The starting design is an 80-residue minibinder that rests its second and third helices, along with a loop, against a HEPN AbiU2-like domain-containing protein from Hymenobacter.

Target sequence: MEEAARIRDYLPRRFKNEREQEYINALWQAFEQNYLAGQYQFALLAYHMLFMSCVYCAIWQIKGNRKVLLENALILHQDEDKILNASSPFNFSEMQERAVFSLLRLVNCERQHIGKLKKLVDDRNNMAHANGNIYYTSEALANSKTREVLALLDIIHDLMRPVVQECFKQFLLNSHDPELREYPMEEDQIQEVLIYTNYFSPNNEEACLNFDLEPLRTHEHFDNMQSLFDKFCTIHADY

Starting binder: MSLIEKFKQKLSEIFSGKPPRYFPLIRFAKAGPKFDKKTKKLFKKLLKNFKKRYGGEPGFTDEFFDDLSDVIDDFFDDLS

This is the structural model for those sequences.
Amino acid sequence: MEEAARIRDYLPRRFKNEREQEYINALWQAFEQNYLAGQYQFALLAYHMLFMSCVYCAIWQIKGNRKVLLENALILHQDEDKILNASSPFNFSEMQERAVFSLLRLVNCERQHIGKLKKLVDDRNNMAHANGNIYYTSEALANSKTREVLALLDIIHDLMRPVVQECFKQFLLNSHDPELREYPMEEDQIQEVLIYTNYFSPNNEEACLNFDLEPLRTHEHFDNMQSLFDKFCTIHADY
Amino acid sequence: MSLIEKFKQKLSEIFSGKPPRYFPLIRFAKAGPKFDKKTKKLFKKLLKNFKKRYGGEPGFTDEFFDDLSDVIDDFFDDLS
């Protein structure tokens, strides 16, 4: 149970959109209540939806930070318009889940790992169909599945690190001037423009804590970028 | 009445004692800027950007944003 809660480190702490916040909270409550009641099959159906939400946030970050690469990959793709016109990560639910994982090739996700991700969809389908079989009859089996999900999320997180750090670099470059940026206060600029807009999770924030400022040191406004970086680290630590 | 109090009053009129946890106009006002022409422009820009991101959400109507724009204008006009 405690280990399974790690999935929340791959999702935003808060969503700007209250309905998205309510949705994630409802999924977590469904997982927790069914797990504590020994209804592990139904707990894992909710957990799969949390897992897909994590993947959708990663795809959203690829869309925002590797736009040209994504557009080229989608030429003649059946879901091109759905992907390019998405207004939130949850719009990616309009695609087949198995097809969503192929987009992780844009961050060099290996074929073997994409295969394991697709297998999770097969396992969900088996649990969801009235096929006469009983699945996940023990806590140990449920815990093994949640560990499998988390291991794959760890792999995705490592692959996403360059995308997340590039996003953070562009944020510093575009947000350092309090008179030109959207929000005069650093806390507001970080929350609205970096975190909410990109659906940053605690693990995405952690990936930026050791961001190397040295290449930016010669920038005319480096002191403002350093201040913004320090505020970001303070906000992260205060959680 | 202070600018912070005017913003709080407008929020309470719309959100019935359940204001947003976070409101950037109040945070900026609390930071203690000089209330001059430059700062008025920053408040107006902040309001415009906040409207761009939150306009259309429950309570964040065009009327709400127009009222806040008037609050900013009146406050700074009274200082001159």
């Amino acid at each position: 149970m405690e280990e399974a809660a790690r999935i929340r480190d791959y999702l935003p702490r808060r969503f700007k959109n209250e309905r998205e916040q309510e949705y994630i909270n409802a999924l977590w409550q469904a997982f927790e209540q069914n797990y504590l009641a020994g209804q592990y099959q139904f707990a894992l159906l909710a957990y799969h939806m949390l897992f897909m939400s994590c993947v959708y946030c990663a795809i959203w970050q690829i869309k925002g930070n590797r736009k040209v690469l994504l557009e080229n990959a989608l030429i003649l793709h059946q879901d091109e318009d759905k992907i390019l016109n998405a207004s939130s990560p949850f719009n990616f639910s309009e695609m087949q889940e198995r097809a969503v994982f192929s987009l992780l090739r844009l961050v060099n996700c290996e074929r073997q790992h994409i295969g394991k991700l697709k297998k999770l969809v097969d396992d969900r389908n088996n649990m969801a169909h009235a096929n006469g079989n009983i699945y996940y009859t023990s806590e140990a089996l449920a815990n093994s599945k949640t560990r499998e999900v988390l291991a794959l999320l760890d792999i995705i997180h490592d692959l996403m690190r360059p995308v997340v750090q590039e996003c953070f670099k562009q944020f510093l470059l575009n947000s350092h001037d309090p008179e030109l940026r959207e929000y005069p206060m650093e806390e507001d600029q970080i929350q609205e423009v970096l975190i909410y807009t990109n659906y940053f999770s605690p693990n995405n924030e952690e990936a930026c804590l050791n961001f190397d400022l040295e290449p930016l040191r010669t920038h005319e406004h480096f002191d403002n970028m350093q201040s913004l970086f320090d505020k970001f680290c303070t906000i992260h630590a205060d959680y | 009445m202070s600018l912070i109090e005017k913003f709080k009053q407008k929020l309470s009129e719309i959100f019935s004692g359940k204001p947003p946890r976070y409101f950037p106009l109040i945070r900026f006002a609390k930071a203690g800027p000089k209330f001059d022409k430059k700062t008025k422009k920053l408040f107006k820009k902040l309001l415009k950007n906040f409207k761009k991101r939150y306009g259309g959400e429950p309570g964040f109507t065009d009327e709400f944003f127009d009222d806040l724009s008037d609050v900013i204008d009146d406050f700074f006009d009274d200082l001159s």

Most of the site lies between target E179 and T197, where acidic side chains surround the less polar Y183, P184 and M185. Binder P24, F28, A31 and L46 cover that patch, while R27, K38 and R53 form salt bridges to target D188, E179 and E182, respectively. All structures and changes in binding described here are computed, and none has been checked by experiment.

## Variant 1: Y22T

What happens when a tyrosine in the binder's loop becomes threonine?

Prediction: Computed binding goes down sharply. Y22 lies against target D188 and E192 and hydrogen-bonds to the latter. Threonine keeps a hydroxyl but probably lacks the reach, and the variant has no reliable placement.

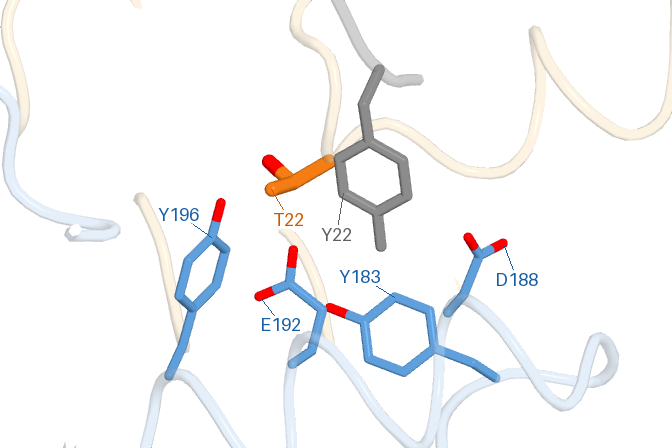
Y22T on the parent's pose near target D188 and E192, with the old side chain gray, the new one orange and target residues blue. In every panel, a dashed line is a polar contact in that particular model; only those that persist from model to model count as bonds in the text.

## Variant 2: K45D

How does reversing a charge in helix 3 affect the design?

Prediction: K45D ranks far lower. The lysine hydrogen-bonds to the backbone of target E179 and L180. Aspartate cannot donate those bonds and may be repelled by the acidic surface; no clear binding mode emerges.

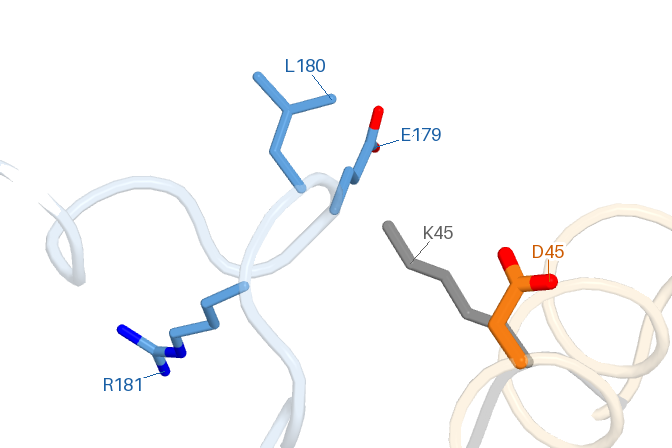
K45D on the parent's pose, beside target E179, L180 and R181.

## Variant 3: R53K

What follows from exchanging one basic residue for another in helix 3?

Prediction: R53K is predicted to impair binding severely. Besides pairing with target E182, the arginine touches Y183 and hydrogen-bonds to T197. The variant's placement is uncertain, but lysine plausibly cannot serve as many partners as the broad guanidinium group does.

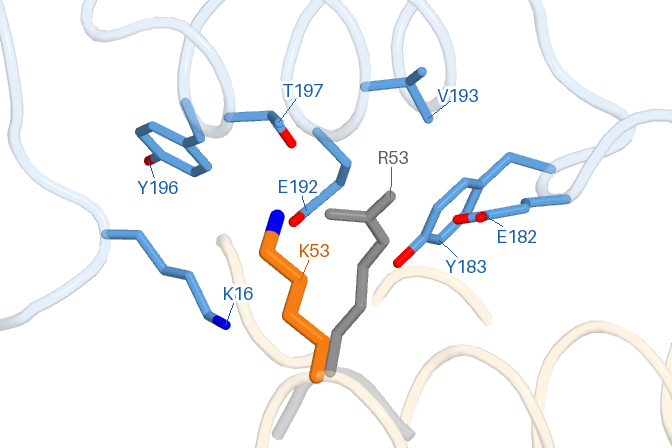
R53K on the parent's pose, among target E182, Y183 and T197.

## Variant 4: K30A

What does trimming a helix 2 lysine to alanine do?

Prediction: Computed binding goes up greatly, and K30A joins the parent sequence. Neither side chain keeps contact with the target. Elsewhere, binder R21 gains hydrogen bonds to the backbone of target F15 and K16, binder Y22 gains one to target E18, and binder R27 stops touching target M185 and E187. Alanine may steady the helix, though the contacts do not establish a cause.

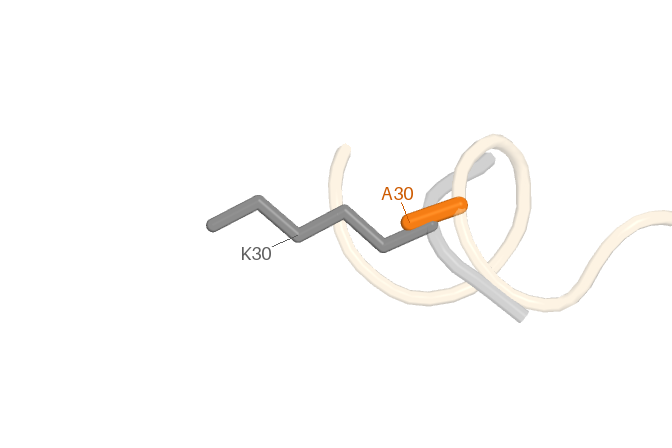
K30A, with no target residue close enough to draw.

## Variant 5: S16K

How does the binder respond when its loop serine becomes lysine?

Prediction: This variant ranks much lower. Binder position 16 has no lasting target contact either way. Binder K45 and R53 gain hydrogen bonds, while Y54 loses its packing against target K16. These shifts do not readily explain the drop.

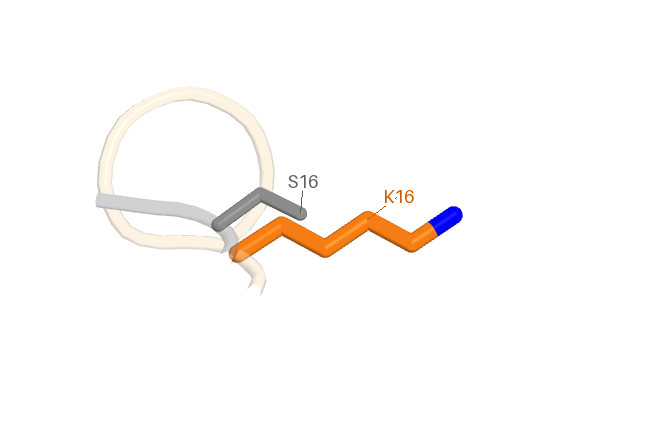
Binder S16K, with no target residue within drawing range.

## Variant 6: P24F

What if phenylalanine replaces the proline in helix 2?

Prediction: P24F is predicted to improve binding and is carried forward. The ring keeps proline's contacts with target Y183 and D188 and also reaches E192, suggesting a fuller fit. Binder R53 gains a hydrogen bond to target Y183, while binder Y22 loses its bond to target E18.

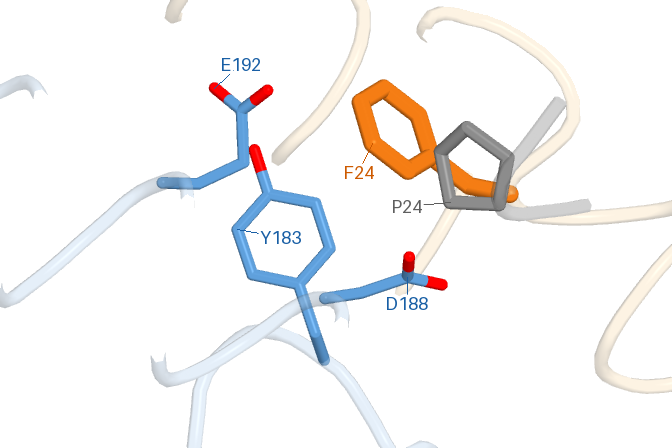
P24F beside target Y183, D188 and E192.

## Variant 7: R21F/R27I/F28L

How do three hydrophobic replacements across the loop and helix 2 fare?

Prediction: Computed binding goes down steeply. In the parent sequence, R21 and R27 pair with target E18 and D188, and F28 covers target P184 and M185. The variant cannot be placed reliably. Removing two salt bridges is a likely cost, but no single mutation can be blamed.

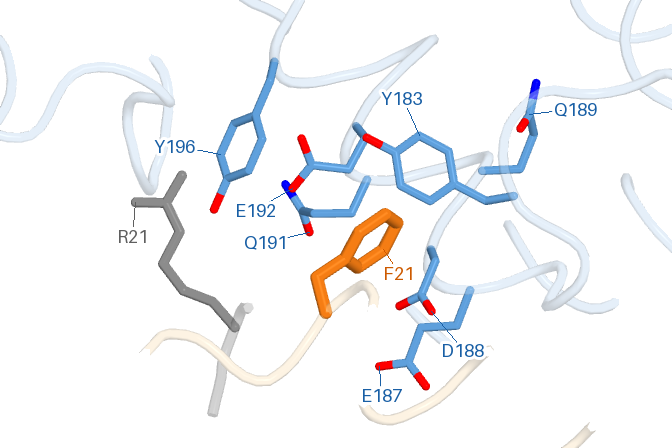
R21F on the parent's pose, with target residues including D188, E192 and Y196.

## Variant 8: R21M

What happens if only the loop arginine changes, this time to methionine?

Prediction: R21M ranks far lower. Beyond its salt bridge, R21 hydrogen-bonds to the backbone of target K16 and leans on target Y196. Methionine could mimic the packing but neither polar interaction, which may be why no dependable pose appears.

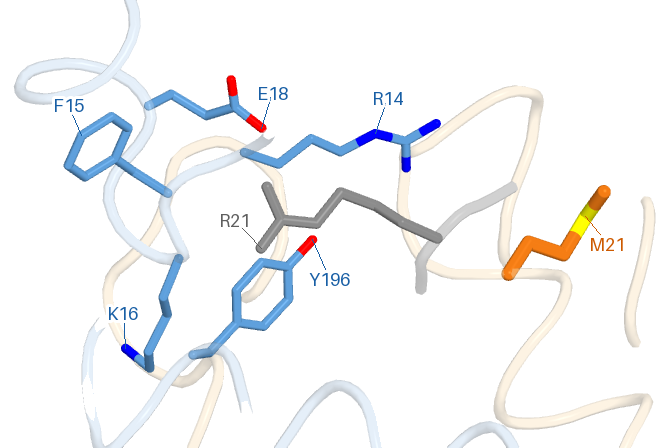
R21M on the parent's pose, near target K16, E18 and Y196.

## Variant 9: S16K/L42M/K45W

What comes of combining the loop lysine with two mutations in helix 3?

Prediction: The variant ranks higher, and all three mutations enter the parent sequence. L42 touches only target E179, whereas M42 also reaches P178 and P184. W45 hydrogen-bonds to the target backbone at L180 and R181, where lysine uses E179 and L180. Binder R53 switches its salt bridge from target E182 to E192, and binder N49 loses a hydrogen bond.

Binder K16 still has no steady partner and ranks much lower when tried alone, so the helix mutations are the likelier contributors, though neither is isolated.

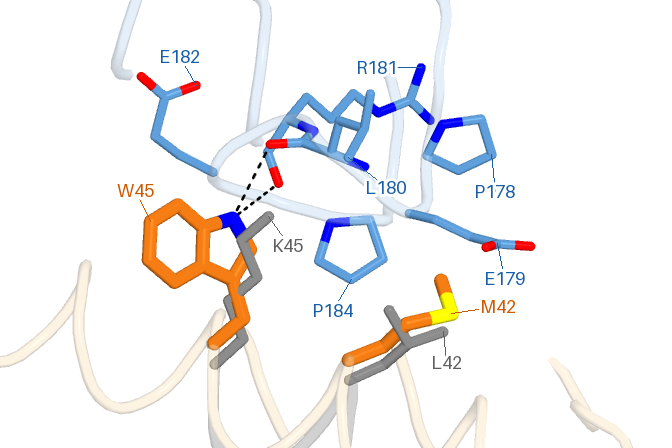
L42M/K45W beside target P178 through E182 and P184.

## Variant 10: F24K/A31V/Y54L

What is the effect of replacing two aromatic residues while enlarging an alanine?

Prediction: Together these mutations are predicted to impair binding greatly. The parent sequence has F24 against target Y183, D188 and E192, A31 against target M185, and Y54 against target K16 and E192. Losing two rings and the Y54 hydrogen bond to target E192 could matter, as could crowding by valine. The causes cannot be separated, and the pose is unresolved.

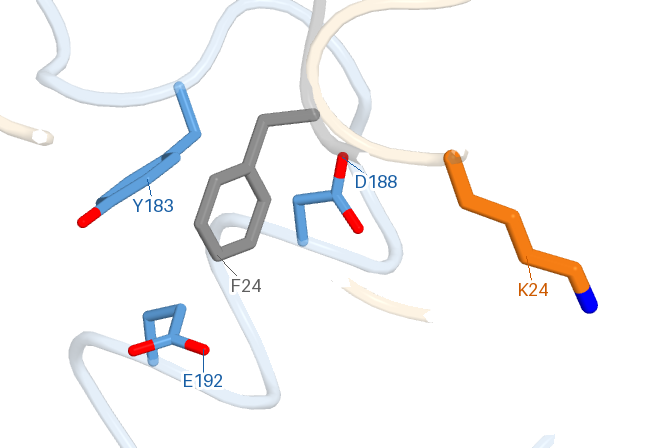
F24K on the parent's pose, near target Y183, D188 and E192.

## Variant 11: R27I

How does this helix 2 mutation behave on its own?

Prediction: Computed binding goes down markedly. Isoleucine cannot replace the salt bridge to target D188, and no convincing complex forms in the model. That charge pair appears to be an anchor.

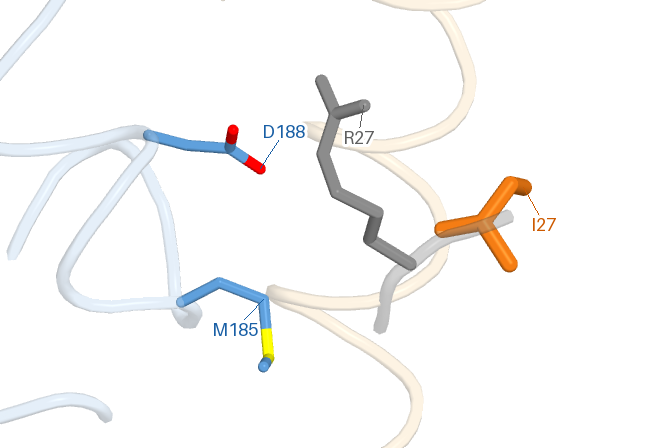
R27I on the parent's pose, beside target M185 and D188.

## Variant 12: F24V

What if position 24 stays hydrophobic but becomes smaller?

Prediction: F24V ranks much lower. Its placement is unclear, but valine is probably too short to span target Y183, D188 and E192 as phenylalanine does, and its branching is less suited to a helix.

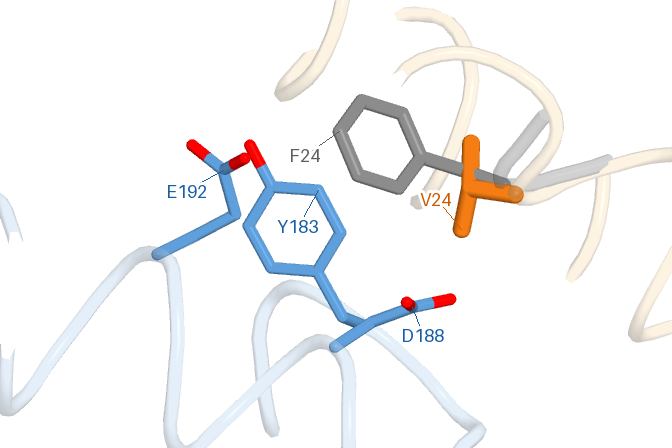
F24V on the parent's pose, facing target Y183, D188 and E192.

## Variant 13: K38Y

What does tyrosine do in place of this helix 3 lysine?

Prediction: K38Y is predicted to impair binding strongly. The lysine's packing and salt bridge with target E179 disappear, and tyrosine finds no lasting partner. The binder shifts, and its R21 loses a hydrogen bond to target Y196, suggesting that the charge pair helps position the whole interface.

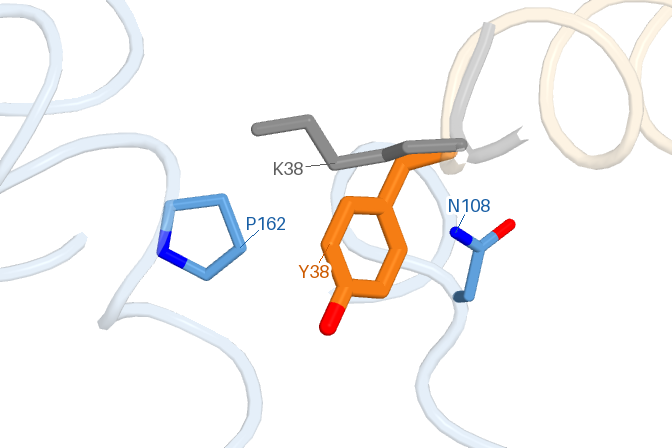
K38Y near target N108 and P162, with the parent binder laid onto the variant's pose.

## Variant 14: F24N

How does a small polar amide fare at position 24?

Prediction: Computed binding goes far down. Asparagine could offer hydrogen bonds, but presumably little of the ring's packing against target Y183, D188 and E192. No trustworthy pose is found.

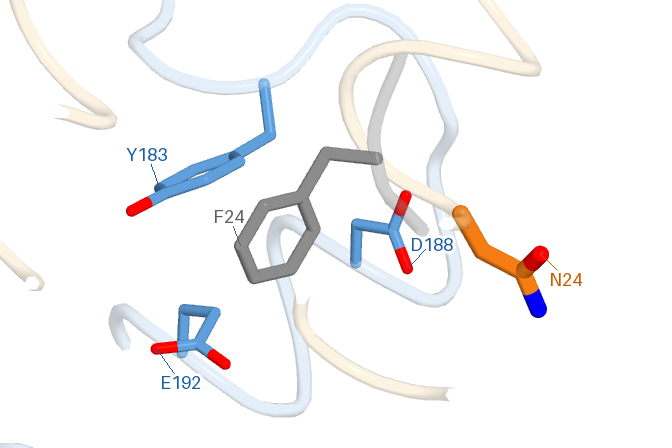
F24N on the parent's pose, alongside target Y183, D188 and E192.

## Variant 15: R27Y/L46F/E57Q

What happens when both contacting helices gain a ring and a loop loses a charge?

Prediction: The combination ranks far lower. It removes the salt bridges from binder R27 to target D188 and from binder E57 to target K16, and adds bulk where L46 meets target Y183 and P184. Any of these might contribute, and the variant's position remains uncertain.

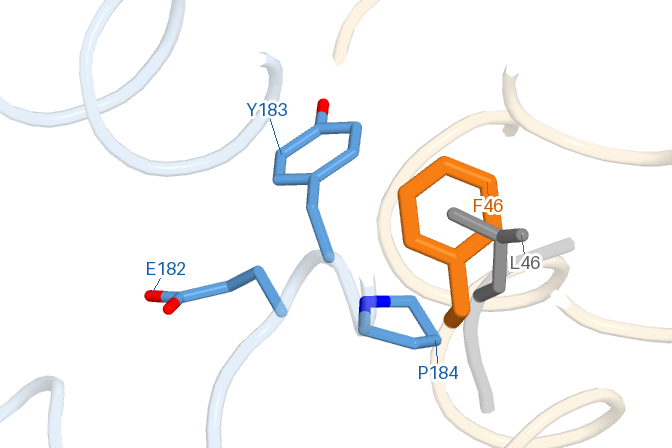
L46F on the parent's pose, near target E182, Y183 and P184.

## Variant 16: F24H

How does histidine's ring compare with phenylalanine's at position 24?

Prediction: F24H is predicted to impair binding substantially. No reliable pose shows why, but the smaller, more polar ring may cover target Y183, D188 and E192 less well. Alongside proline, valine and asparagine, it suggests that both size and hydrophobicity count here.

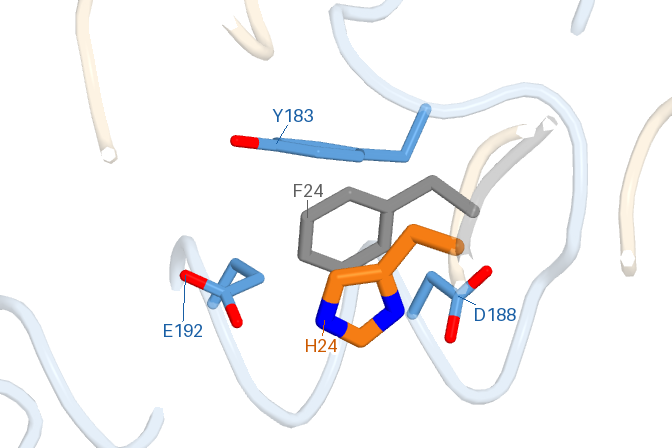
F24H on the parent's pose, next to target Y183, D188 and E192.

## What the target wants

The best design carries S16K/P24F/K30A/L42M/K45W and ranks far higher than the start, with a confidently predicted interface.

Final binder: MSLIEKFKQKLSEIFKGKPPRYFFLIRFAAAGPKFDKKTKKMFKWLLKNFKKRYGGEPGFTDEFFDDLSDVIDDFFDDLS

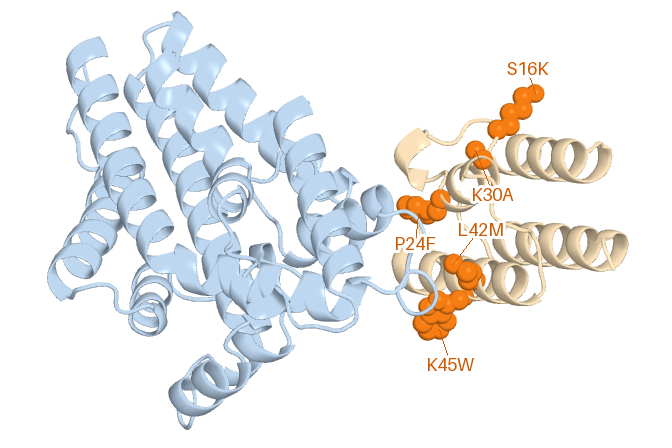
The final complex, with the target pale blue, the binder pale orange and side chains that differ from the start as orange spheres.

The predictions favor a hydrophobic center over target Y183, P184 and M185, built from binder F24, F28, A31, M42 and L46, with the clearest evidence for a large nonpolar ring at 24. Around it they favor long basic side chains: R27 for target D188, K38 for target E179, R53 for target E192 and T197, and R21 for target Y196 and the target K16 backbone. Tyrosine is preferred to threonine at binder position 22, a hydrogen-bond donor such as lysine or tryptophan suits 45, and alanine is favored over lysine at 30, away from the contact surface.

They argue against making the basic anchors neutral, substituting lysine for R53, shrinking the rings at 22 and 24, or placing an acid at 45 beside this already acidic target loop.